# Shaping a nanobody against a DsrE/DsrF family protein

An arginine projects from a helix of the target, an intracellular sulfur oxidation protein of the DsrE/DsrF family from Pseudomonadota. The site around it includes a loop bearing a proline and a lysine, a strand, and several nonpolar side chains.

Target sequence: MSENAVMRVVLHAPTPDALLRARNNAANLLREAPKAQIKIVVNAQAVVAALDSPHETLDAATWLCPNTLQRANRQTRDPLQVLPHGAILELAQLQQEGWLYVRA

Starting binder, a 120-residue nanobody: QVQLVESGGGMVQPGGSLRLSCAASGFTSGIYLDSWVRRAPGKGPEWVSYINNVDDTTIYADSVKGRFTISRDNAKNTLYLQMNSLKPEDTALYYCAREVWTPSGTQEYWGQGTQVTVSS

Computed backbone of the complex, before any changes:
């Protein structure tokens, strides 16, 4: 494997169960492809689940939909990231940039 | 300031053992891929081992499997490389490295290296 061919995967989690699966999928992927880059993009009901259930390492790669944060009247917390636009636009843009999409 | 500092190198006879340490400081929480990389005289860098901090999965180069063990002590923020059954071809400058995930990509940090010399 060339160091120049970095795999980039975005895991989409729209439900609390999908968030749990995305976290497991990320760990499994990093076990088998240690240089892979991961983003977990969370929208809908999974936003509150991410806020309420911290993950020690993967929160730093977890991005919340701002529309859902506003609707839930919740503030983000470190190290969770907030997307600059809605989750669906972000997922589309990441795929245009060469990220591989996986619905968790 | 983030910093990685290696120690534990030295001279040892073939068949001997050494344990290298890499003290990490100044890093925030996140996804890390930690590694040992070595440079033998006149050669380019050769990765030796990786360990991630998500589930502590370890990976080894074929040349060191069964002889070297990478580990981490999170309480001490220290990465280790236990090297057993050392051979003259293991002689190299050993570096620890950390790849850190950031929102804009990965950042790579290196220590200064610690010398391991295996000779009669």
């Amino acid at each position: 494997m060339s160091e120049n061919a970095v795999m980039r995967v975005v895991l989409h989690a729209p439900t609390p169960d999908a968030l749990l699966r995305a976290r497991n999928n990320a760990a499994n992927l990093l076990r088998e492809a240690p240089k892979a880059q991961i983003k977990i993009v969370v929208n809908a009901q999974a936003v509150v689940a991410a806020l309420d259930s911290p993950h020690e390492t993967l929160d730093a790669a977890t991005w919340l939909c701002p529309n859902t944060l506003q609707r839930a009247n919740r503030q983000t917390r470190d190290p969770l990231q907030v997307l600059p636009h809605g989750a669906i636009l972000e997922l589309a843009q990441l795929q245009q940039e060469g990220w591989l999409y996986v619905r968790a | 300031q983030v910093q990685l500092v290696e120690s534990g190198g030295g001279m040892v006879q073939p068949g001997g053992s050494l344990r290298l340490s890499c003290a990490a400081s100044g890093f925030t929480s996140g996804i890390y891929l930690d590694s040992w990389v070595r440079r033998a005289p006149g050669k380019g860098p050769e990765w030796v081992s990786y360990i991630n901090n998500v589930d502590d999965t370890t990976i080894y180069a074929d040349s060191v499997k069964g002889r070297f063990t990478i580990s981490r002590d999170n309480a001490k923020n220290t990465l280790y490389l236990q090297m057993n059954s050392l051979k003259p071809e293991d002689t190299a400058l050993y570096y620890c490295a950390r790849e850190v995930w950031t929102p804009s990509g990965t950042q790579e940090y290196w220590g200064q290296g610690t010398q391991v010399t295996v000779s009669s």

Numbering runs sequentially along each chain and follows no antibody scheme, which makes that arginine target R31. All structures and binding outcomes here are computed, not measured. Each mutant is built from the best design so far, the incumbent, and compared with it. Replacements are always in the binder.

## 1. I31M and V54I

Binder I31, in CDR1, rests against target L58, while binder V54, in CDR2, touches target A27 and L58. Is the I31M, V54I mutant predicted to be the better binder?

Result: No, it is predicted far worse, and the starting design stays. The mutant has no reliable placement on the target. Longer or bulkier side chains may crowd target L58, though either replacement could be responsible.

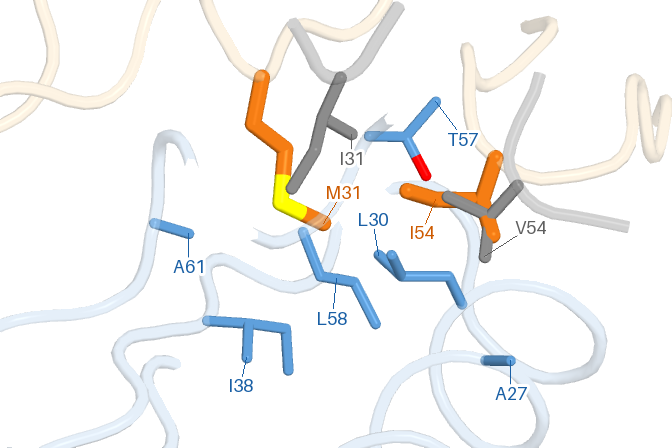
I31M and V54I near target A27 and L58, with old side chains gray, new ones orange and target residues blue. Here and below, any dashes link polar atoms that lie close in one sampled model; the text counts only contacts that most of the models share.

## 2. I31P and W101Q

Binder I31 touches target L58, and binder W101, in CDR3, lies across target A36, Q37 and I38. Do I31P and W101Q weaken or strengthen the predicted grip?

Result: They strengthen it, and this mutant becomes the incumbent. Binder P31 sits against target A61, and binder V54 gains contact with target L30. Binder Q101 still touches target Q37 and hydrogen-bonds to the backbone of target A36 and I38. Its amide plausibly satisfies exposed backbone groups, while proline may stiffen CDR1, but their contributions cannot be separated.

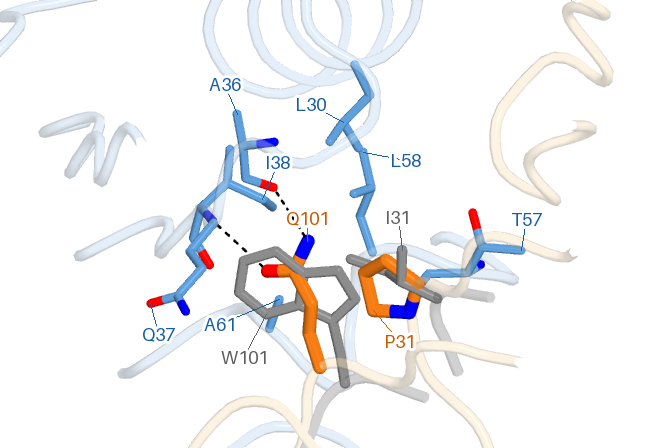
W101Q and I31P with target A36, Q37, I38, L58 and A61.

## 3. G30D and N52Y

Binder G30, in CDR1, grazes target T57 and A60. Binder N52, in CDR2, only brushes target L30 and R31. Is binding predicted weaker or stronger with G30D and N52Y?

Result: Much weaker, with no dependable bound model. Both replacements add bulk, and a light contact need not mean there is room to spare.

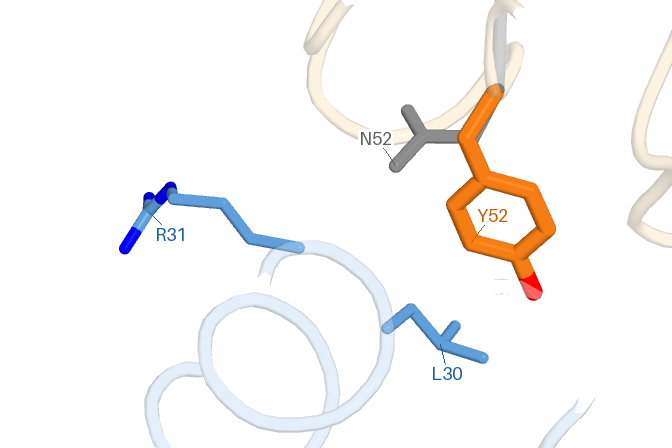
N52Y, overlaid on the earlier design's pose, beside target L30 and R31.

## 4. G30H and Q101N

Binder G30 lies at the edge of target T57 and A60, and binder Q101 bonds to the backbone of target A36 and I38. Up, down or flat: where do G30H and Q101N send predicted binding?

Result: Sharply down, and the binder's position becomes uncertain. Asparagine keeps the amide but is one carbon shorter, so it may not reach the backbone. Histidine could also be too large for the glycine's place.

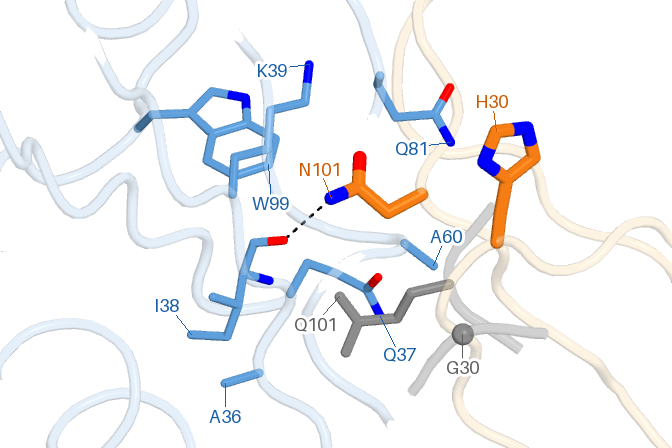
Q101N and G30H with target A36, Q37, I38 and A60.

## 5. Y50N and I59L

In CDR2, binder Y50 lies against target P34 and K35, and binder I59 meets the same proline. Are Y50N and I59L expected to raise, lower or preserve binding?

Result: They roughly preserve it, and the incumbent stays. Binder N50 makes no consistent contact, and binder L59 only skims target P34. The contacts do not explain why losing this packing costs so little.

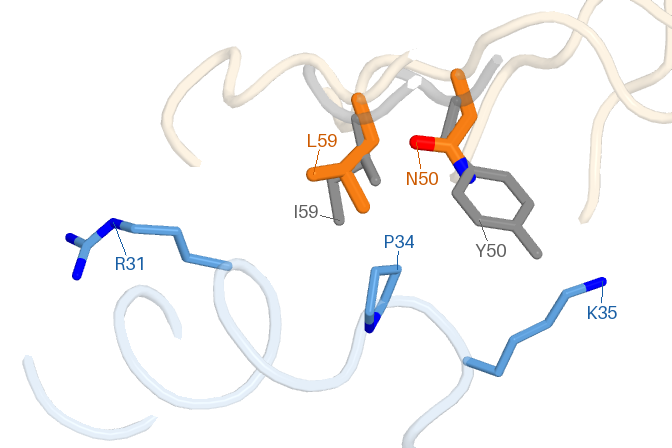
Y50N and I59L near target R31, P34 and K35.

## 6. L33P and Q101Y

Binder L33, in CDR1, leans on target P34 and K35, while binder Q101 bonds to the target backbone. Is L33P with Q101Y a predicted upgrade?

Result: No, a large downgrade, and no convincing complex emerges. Tyrosine cannot reproduce the hydrogen-bonding geometry of an amide, and proline may distort the binder's backbone at the end of CDR1.

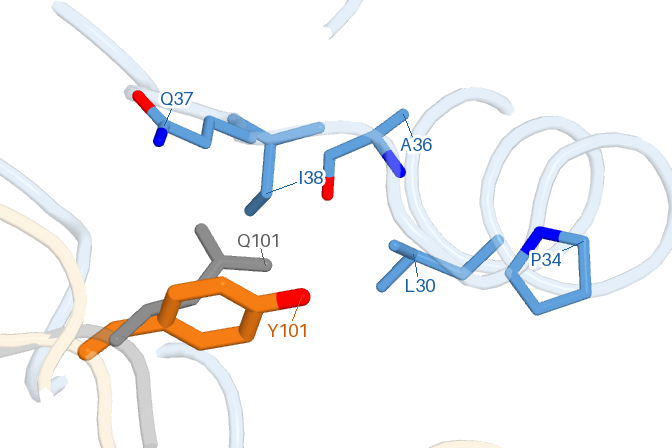
Q101Y, overlaid on the earlier design's pose, with target A36, Q37 and I38.

## 7. D55Y and T106N

Binder D55, in CDR2, forms a salt bridge with target R31. Binder T106, in CDR3, hydrogen-bonds to target Q37. Are D55Y and T106N predicted to make a better binder?

Result: No, a far worse one, whose contacts cannot be trusted. Removing the negative charge opposite the arginine is a likely cause, although T106N may contribute.

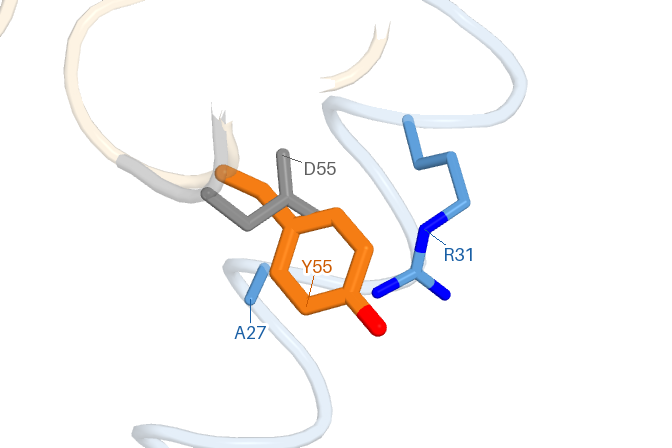
D55Y, overlaid on the earlier design's pose, beside target A27 and R31.

## 8. N52Y and E99D

Binder N52 lightly touches target L30 and R31, and binder E99, in CDR3, just reaches target K35 in this incumbent. Do N52Y and E99D loosen or tighten the modelled grip?

Result: They loosen it greatly, leaving no clear binding orientation. E99D keeps the charge at a marginal contact, so suspicion falls on the bulky tyrosine shared with mutant 3, though it is not tested alone.

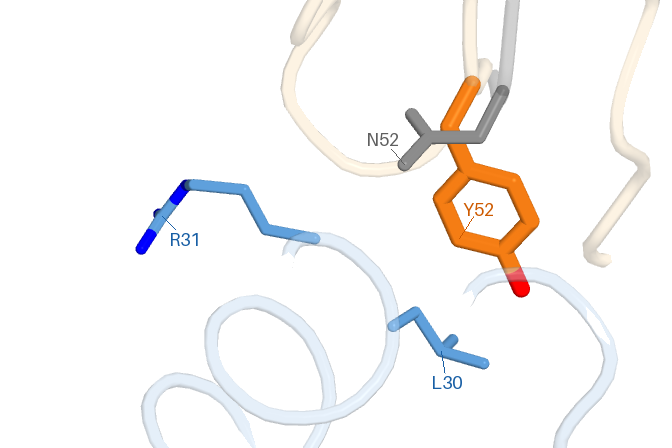
N52Y beside target L30 and R31.

## 9. N53S and Q101I

Binder N53, in CDR2, grazes target T57. Binder Q101 lies along target Q37 and bonds to the backbone on either side. Weaker or stronger: what is predicted for N53S with Q101I?

Result: Far weaker, and the mutant cannot be placed with confidence. An isoleucine side chain forms no hydrogen bonds, so it would probably leave the target's backbone groups without a partner. The serine's part is unknown.

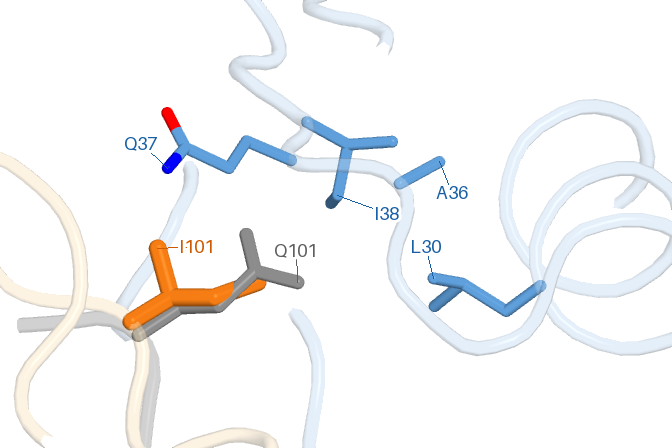
Q101I, overlaid on the earlier design's pose, with target A36, Q37 and I38.

## 10. V54G and D55G

Binder V54 nestles among target A27, L30 and L58, and binder D55 pairs with target R31. Does computed binding go up, go down or stay flat with V54G and D55G?

Result: Steeply down, with no credible bound arrangement. The glycines remove both the nonpolar packing and the charge, and probably make CDR2 more flexible too.

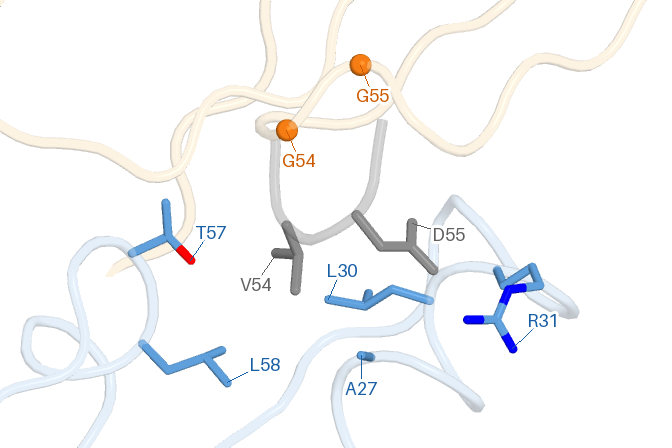
V54G and D55G, overlaid on the earlier design's pose, with target A27, L30, R31 and L58.

## 11. V54I and Q101Y

Binder V54 contacts target A27, L30 and L58, while binder Q101 bonds to target A36 and I38. Do V54I and Q101Y raise, lower or preserve predicted binding?

Result: They lower it greatly, and the interface is unresolved. Each replacement has already appeared in a poorly rated mutant, and either may be too large for its place.

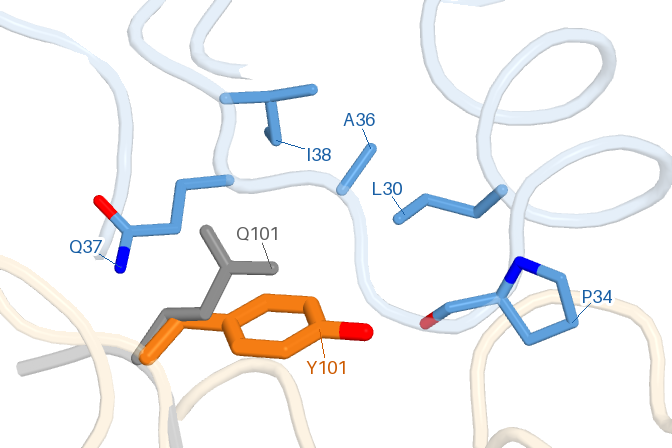
Q101Y, overlaid on the earlier design's pose, near target P34, A36, Q37 and I38.

## 12. N52Y and D55I

Binder N52 brushes target L30 and R31, and binder D55 makes the salt bridge to that arginine. Is N52Y with D55I expected to be an upgrade?

Result: No, a severe downgrade, again without a reliable complex. Isoleucine, like tyrosine before it, removes the charge at binder position 55. That fits a need for the salt bridge, but N52Y clouds the comparison.

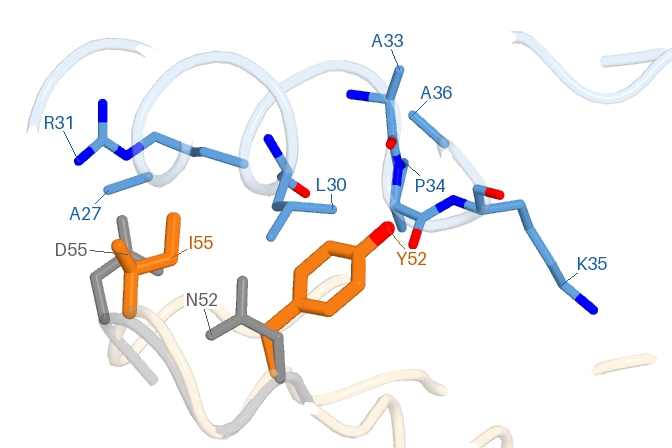
N52Y and D55I, overlaid on the earlier design's pose, with target A27, L30 and R31.

## 13. L33W and V54I

Binder L33 touches target P34 and K35, and binder V54 meets target A27, L30 and L58. Is the L33W, V54I mutant predicted to bind better?

Result: No, far worse, and its placement is doubtful. Both positions stay hydrophobic but grow, which suggests that fit matters more here than added nonpolar surface.

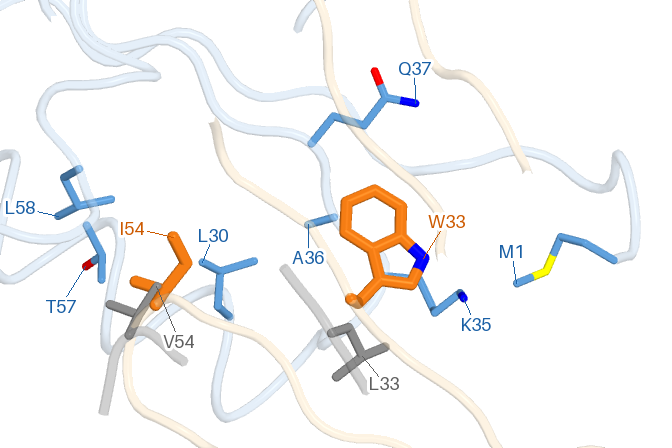
V54I and L33W with target L30, K35 and L58.

## 14. S29F and T106I

Binder S29, in CDR1, scarcely reaches target A60 and P79, and binder T106 hydrogen-bonds to target Q37. Do S29F and T106I weaken or strengthen the computed grip?

Result: They strengthen it, giving a new incumbent. Binder F29 settles against target P79, and binder I106 trades the hydrogen bond for packing against target Q37. Binder V54 loses contact with target L30. Aromatic rings often pair well with proline, which may explain the gain, though the isoleucine could help as much.

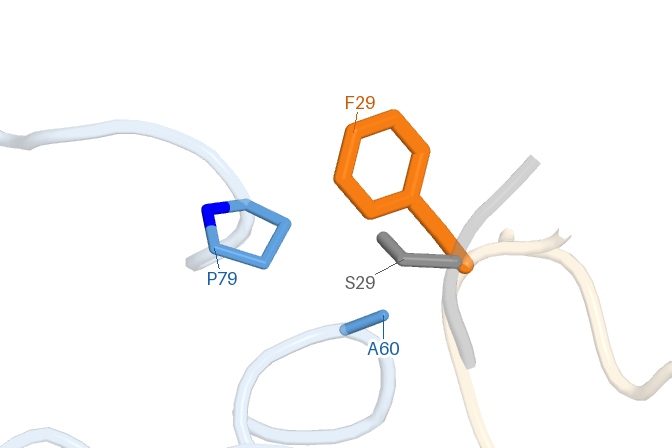
S29F beside target A60 and P79.

## 15. T57S and E99S

Binder T57, in CDR2, rests on target R31. In this incumbent, binder E99 lies against target K35 and forms a salt bridge with it. Is the binder with T57S and E99S predicted weaker or stronger?

Result: Stronger, and both replacements carry forward. Binder S57 still touches target R31, while binder S99 has no lasting target contact. The contacts do not explain the gain, but they suggest that this salt bridge is dispensable.

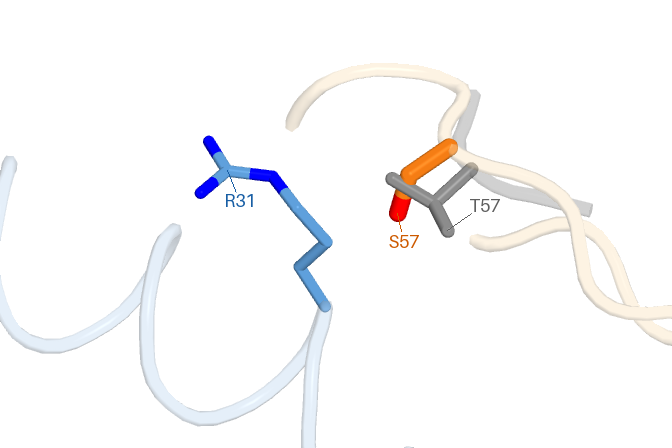
Binder replacement T57S beside target R31.

## 16. F29Y and Y50K

Binder F29 covers target P79, and binder Y50 lies against target P34 and K35. Up, down or flat: how does predicted binding respond to F29Y and Y50K?

Result: Far down. Binder Y29 leaves the proline and only grazes target E56 and A60, while binder K50 brings a positive charge close to target K35. Binder P31 gains contact with target T57, but binder I59 loses target P34. Charge repulsion and lost ring packing are both plausible causes.

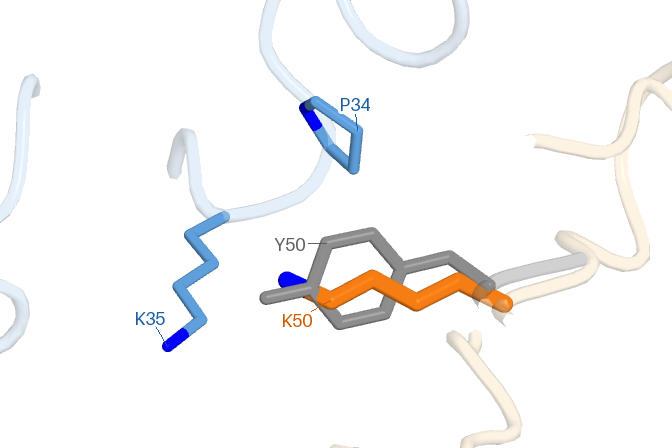
Y50K beside target P34 and K35.

## 17. F29M and Y50I

The same binder rings are replaced: F29, on target P79, and Y50, on target P34 and K35. Do F29M and Y50I raise, lower or preserve modelled binding?

Result: They lower it. Binder M29 keeps contact with target P79, and binder I50 touches target P34 but no longer the lysine. These side chains may cover the prolines less well than rings do. Since mutant 5 tolerates losing Y50, F29M may be the costlier change.

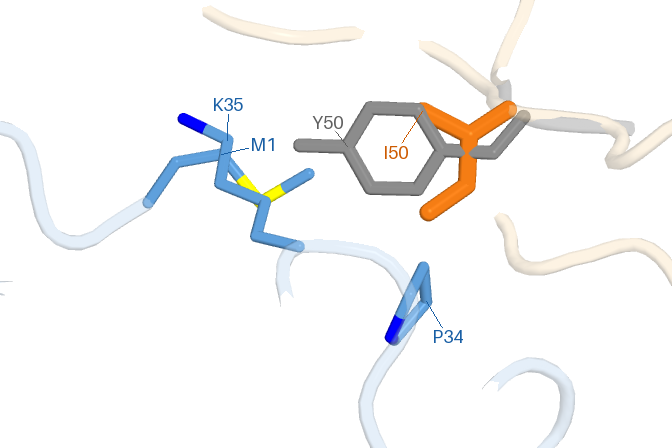
Y50I with target M1, P34 and K35.

## 18. G30A and Y50W

Binder G30 skims target T57 and A60, and binder Y50 contacts target P34 and K35. Is G30A with Y50W a predicted upgrade?

Result: No, a large downgrade. Binder A30 presses against target E56 and T57, and binder Q101 adds packing with target I38, but binder W50 only brushes target K35. Tryptophan may fit this loop poorly, or CDR1 may need a backbone shape that favors glycine.

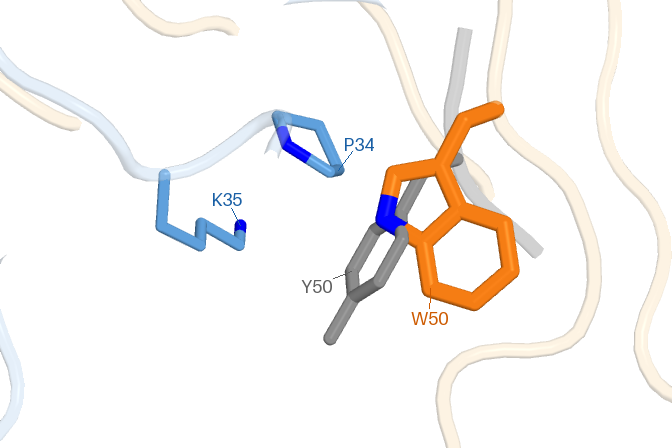
Y50W beside target P34 and K35.

## 19. F29N and L33I

Binder F29 sits on target P79, and binder L33 on target P34. Is the F29N, L33I mutant predicted to be the better binder?

Result: No, it is predicted worse. Binder N29 merely grazes target A60, while binder I33 touches target L30 and P34. Binder P31 and D55 gain contact with target L58 and A27, respectively, and binder Y50 and P103 lose target K35 and Q81. Uncovering target P79 may outweigh the new packing, though so many shifts leave the cause uncertain.

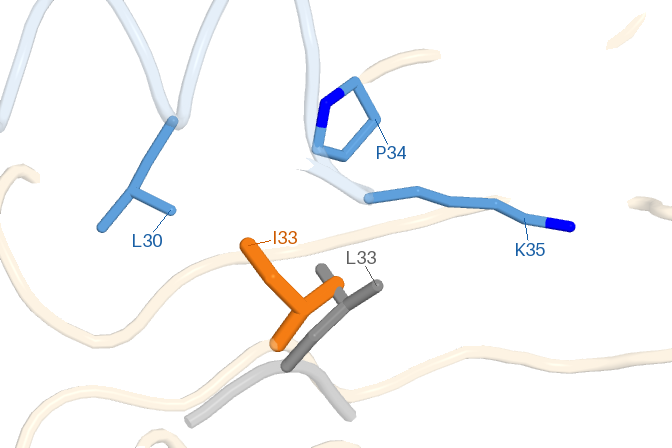
L33I with target L30, P34 and K35.

## The final design

The best design is mutant 15, which carries S29F, I31P, T57S, E99S, W101Q and T106I. It is predicted to bind far better than the start, and its interface is modelled with moderate confidence.

Final sequence: QVQLVESGGGMVQPGGSLRLSCAASGFTFGPYLDSWVRRAPGKGPEWVSYINNVDDSTIYADSVKGRFTISRDNAKNTLYLQMNSLKPEDTALYYCARSVQTPSGIQEYWGQGTQVTVSS

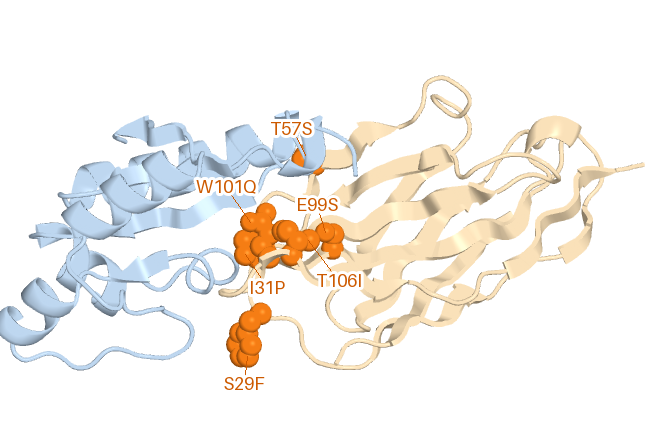
The final complex, with the target pale blue, the binder pale orange and side chains that differ from the start as orange spheres.

## What this target wants

Every mutant pairs two replacements, so preferences at single positions are inferences.

In CDR3, the predictions favor glutamine at binder position 101, where its amide reaches the backbone of target A36 and I38. Mutants carrying asparagine, isoleucine or tyrosine there all fare much worse. Nearby, binder I106 lies against target Q37, and binder P103 against target W63 and Q81.

In CDR2, they favor a compact hydrophobic side chain next to an acid: binder V54 among target A27, L30 and L58, and binder D55 opposite target R31. A small serine suffices at binder position 57. Binder Y50 and I59, with L33 from CDR1, surround target P34, although some of that packing appears expendable.

In CDR1, they favor phenylalanine at binder position 29 against target P79, glycine at 30, and proline at 31 against target A61.

The predictions argue against extra bulk at binder positions 30, 52 and 54, losing the acid at 55, proline or tryptophan at 33, and lysine or tryptophan at 50. Target K35 appears to need no acidic partner, but a positive charge beside it is best avoided.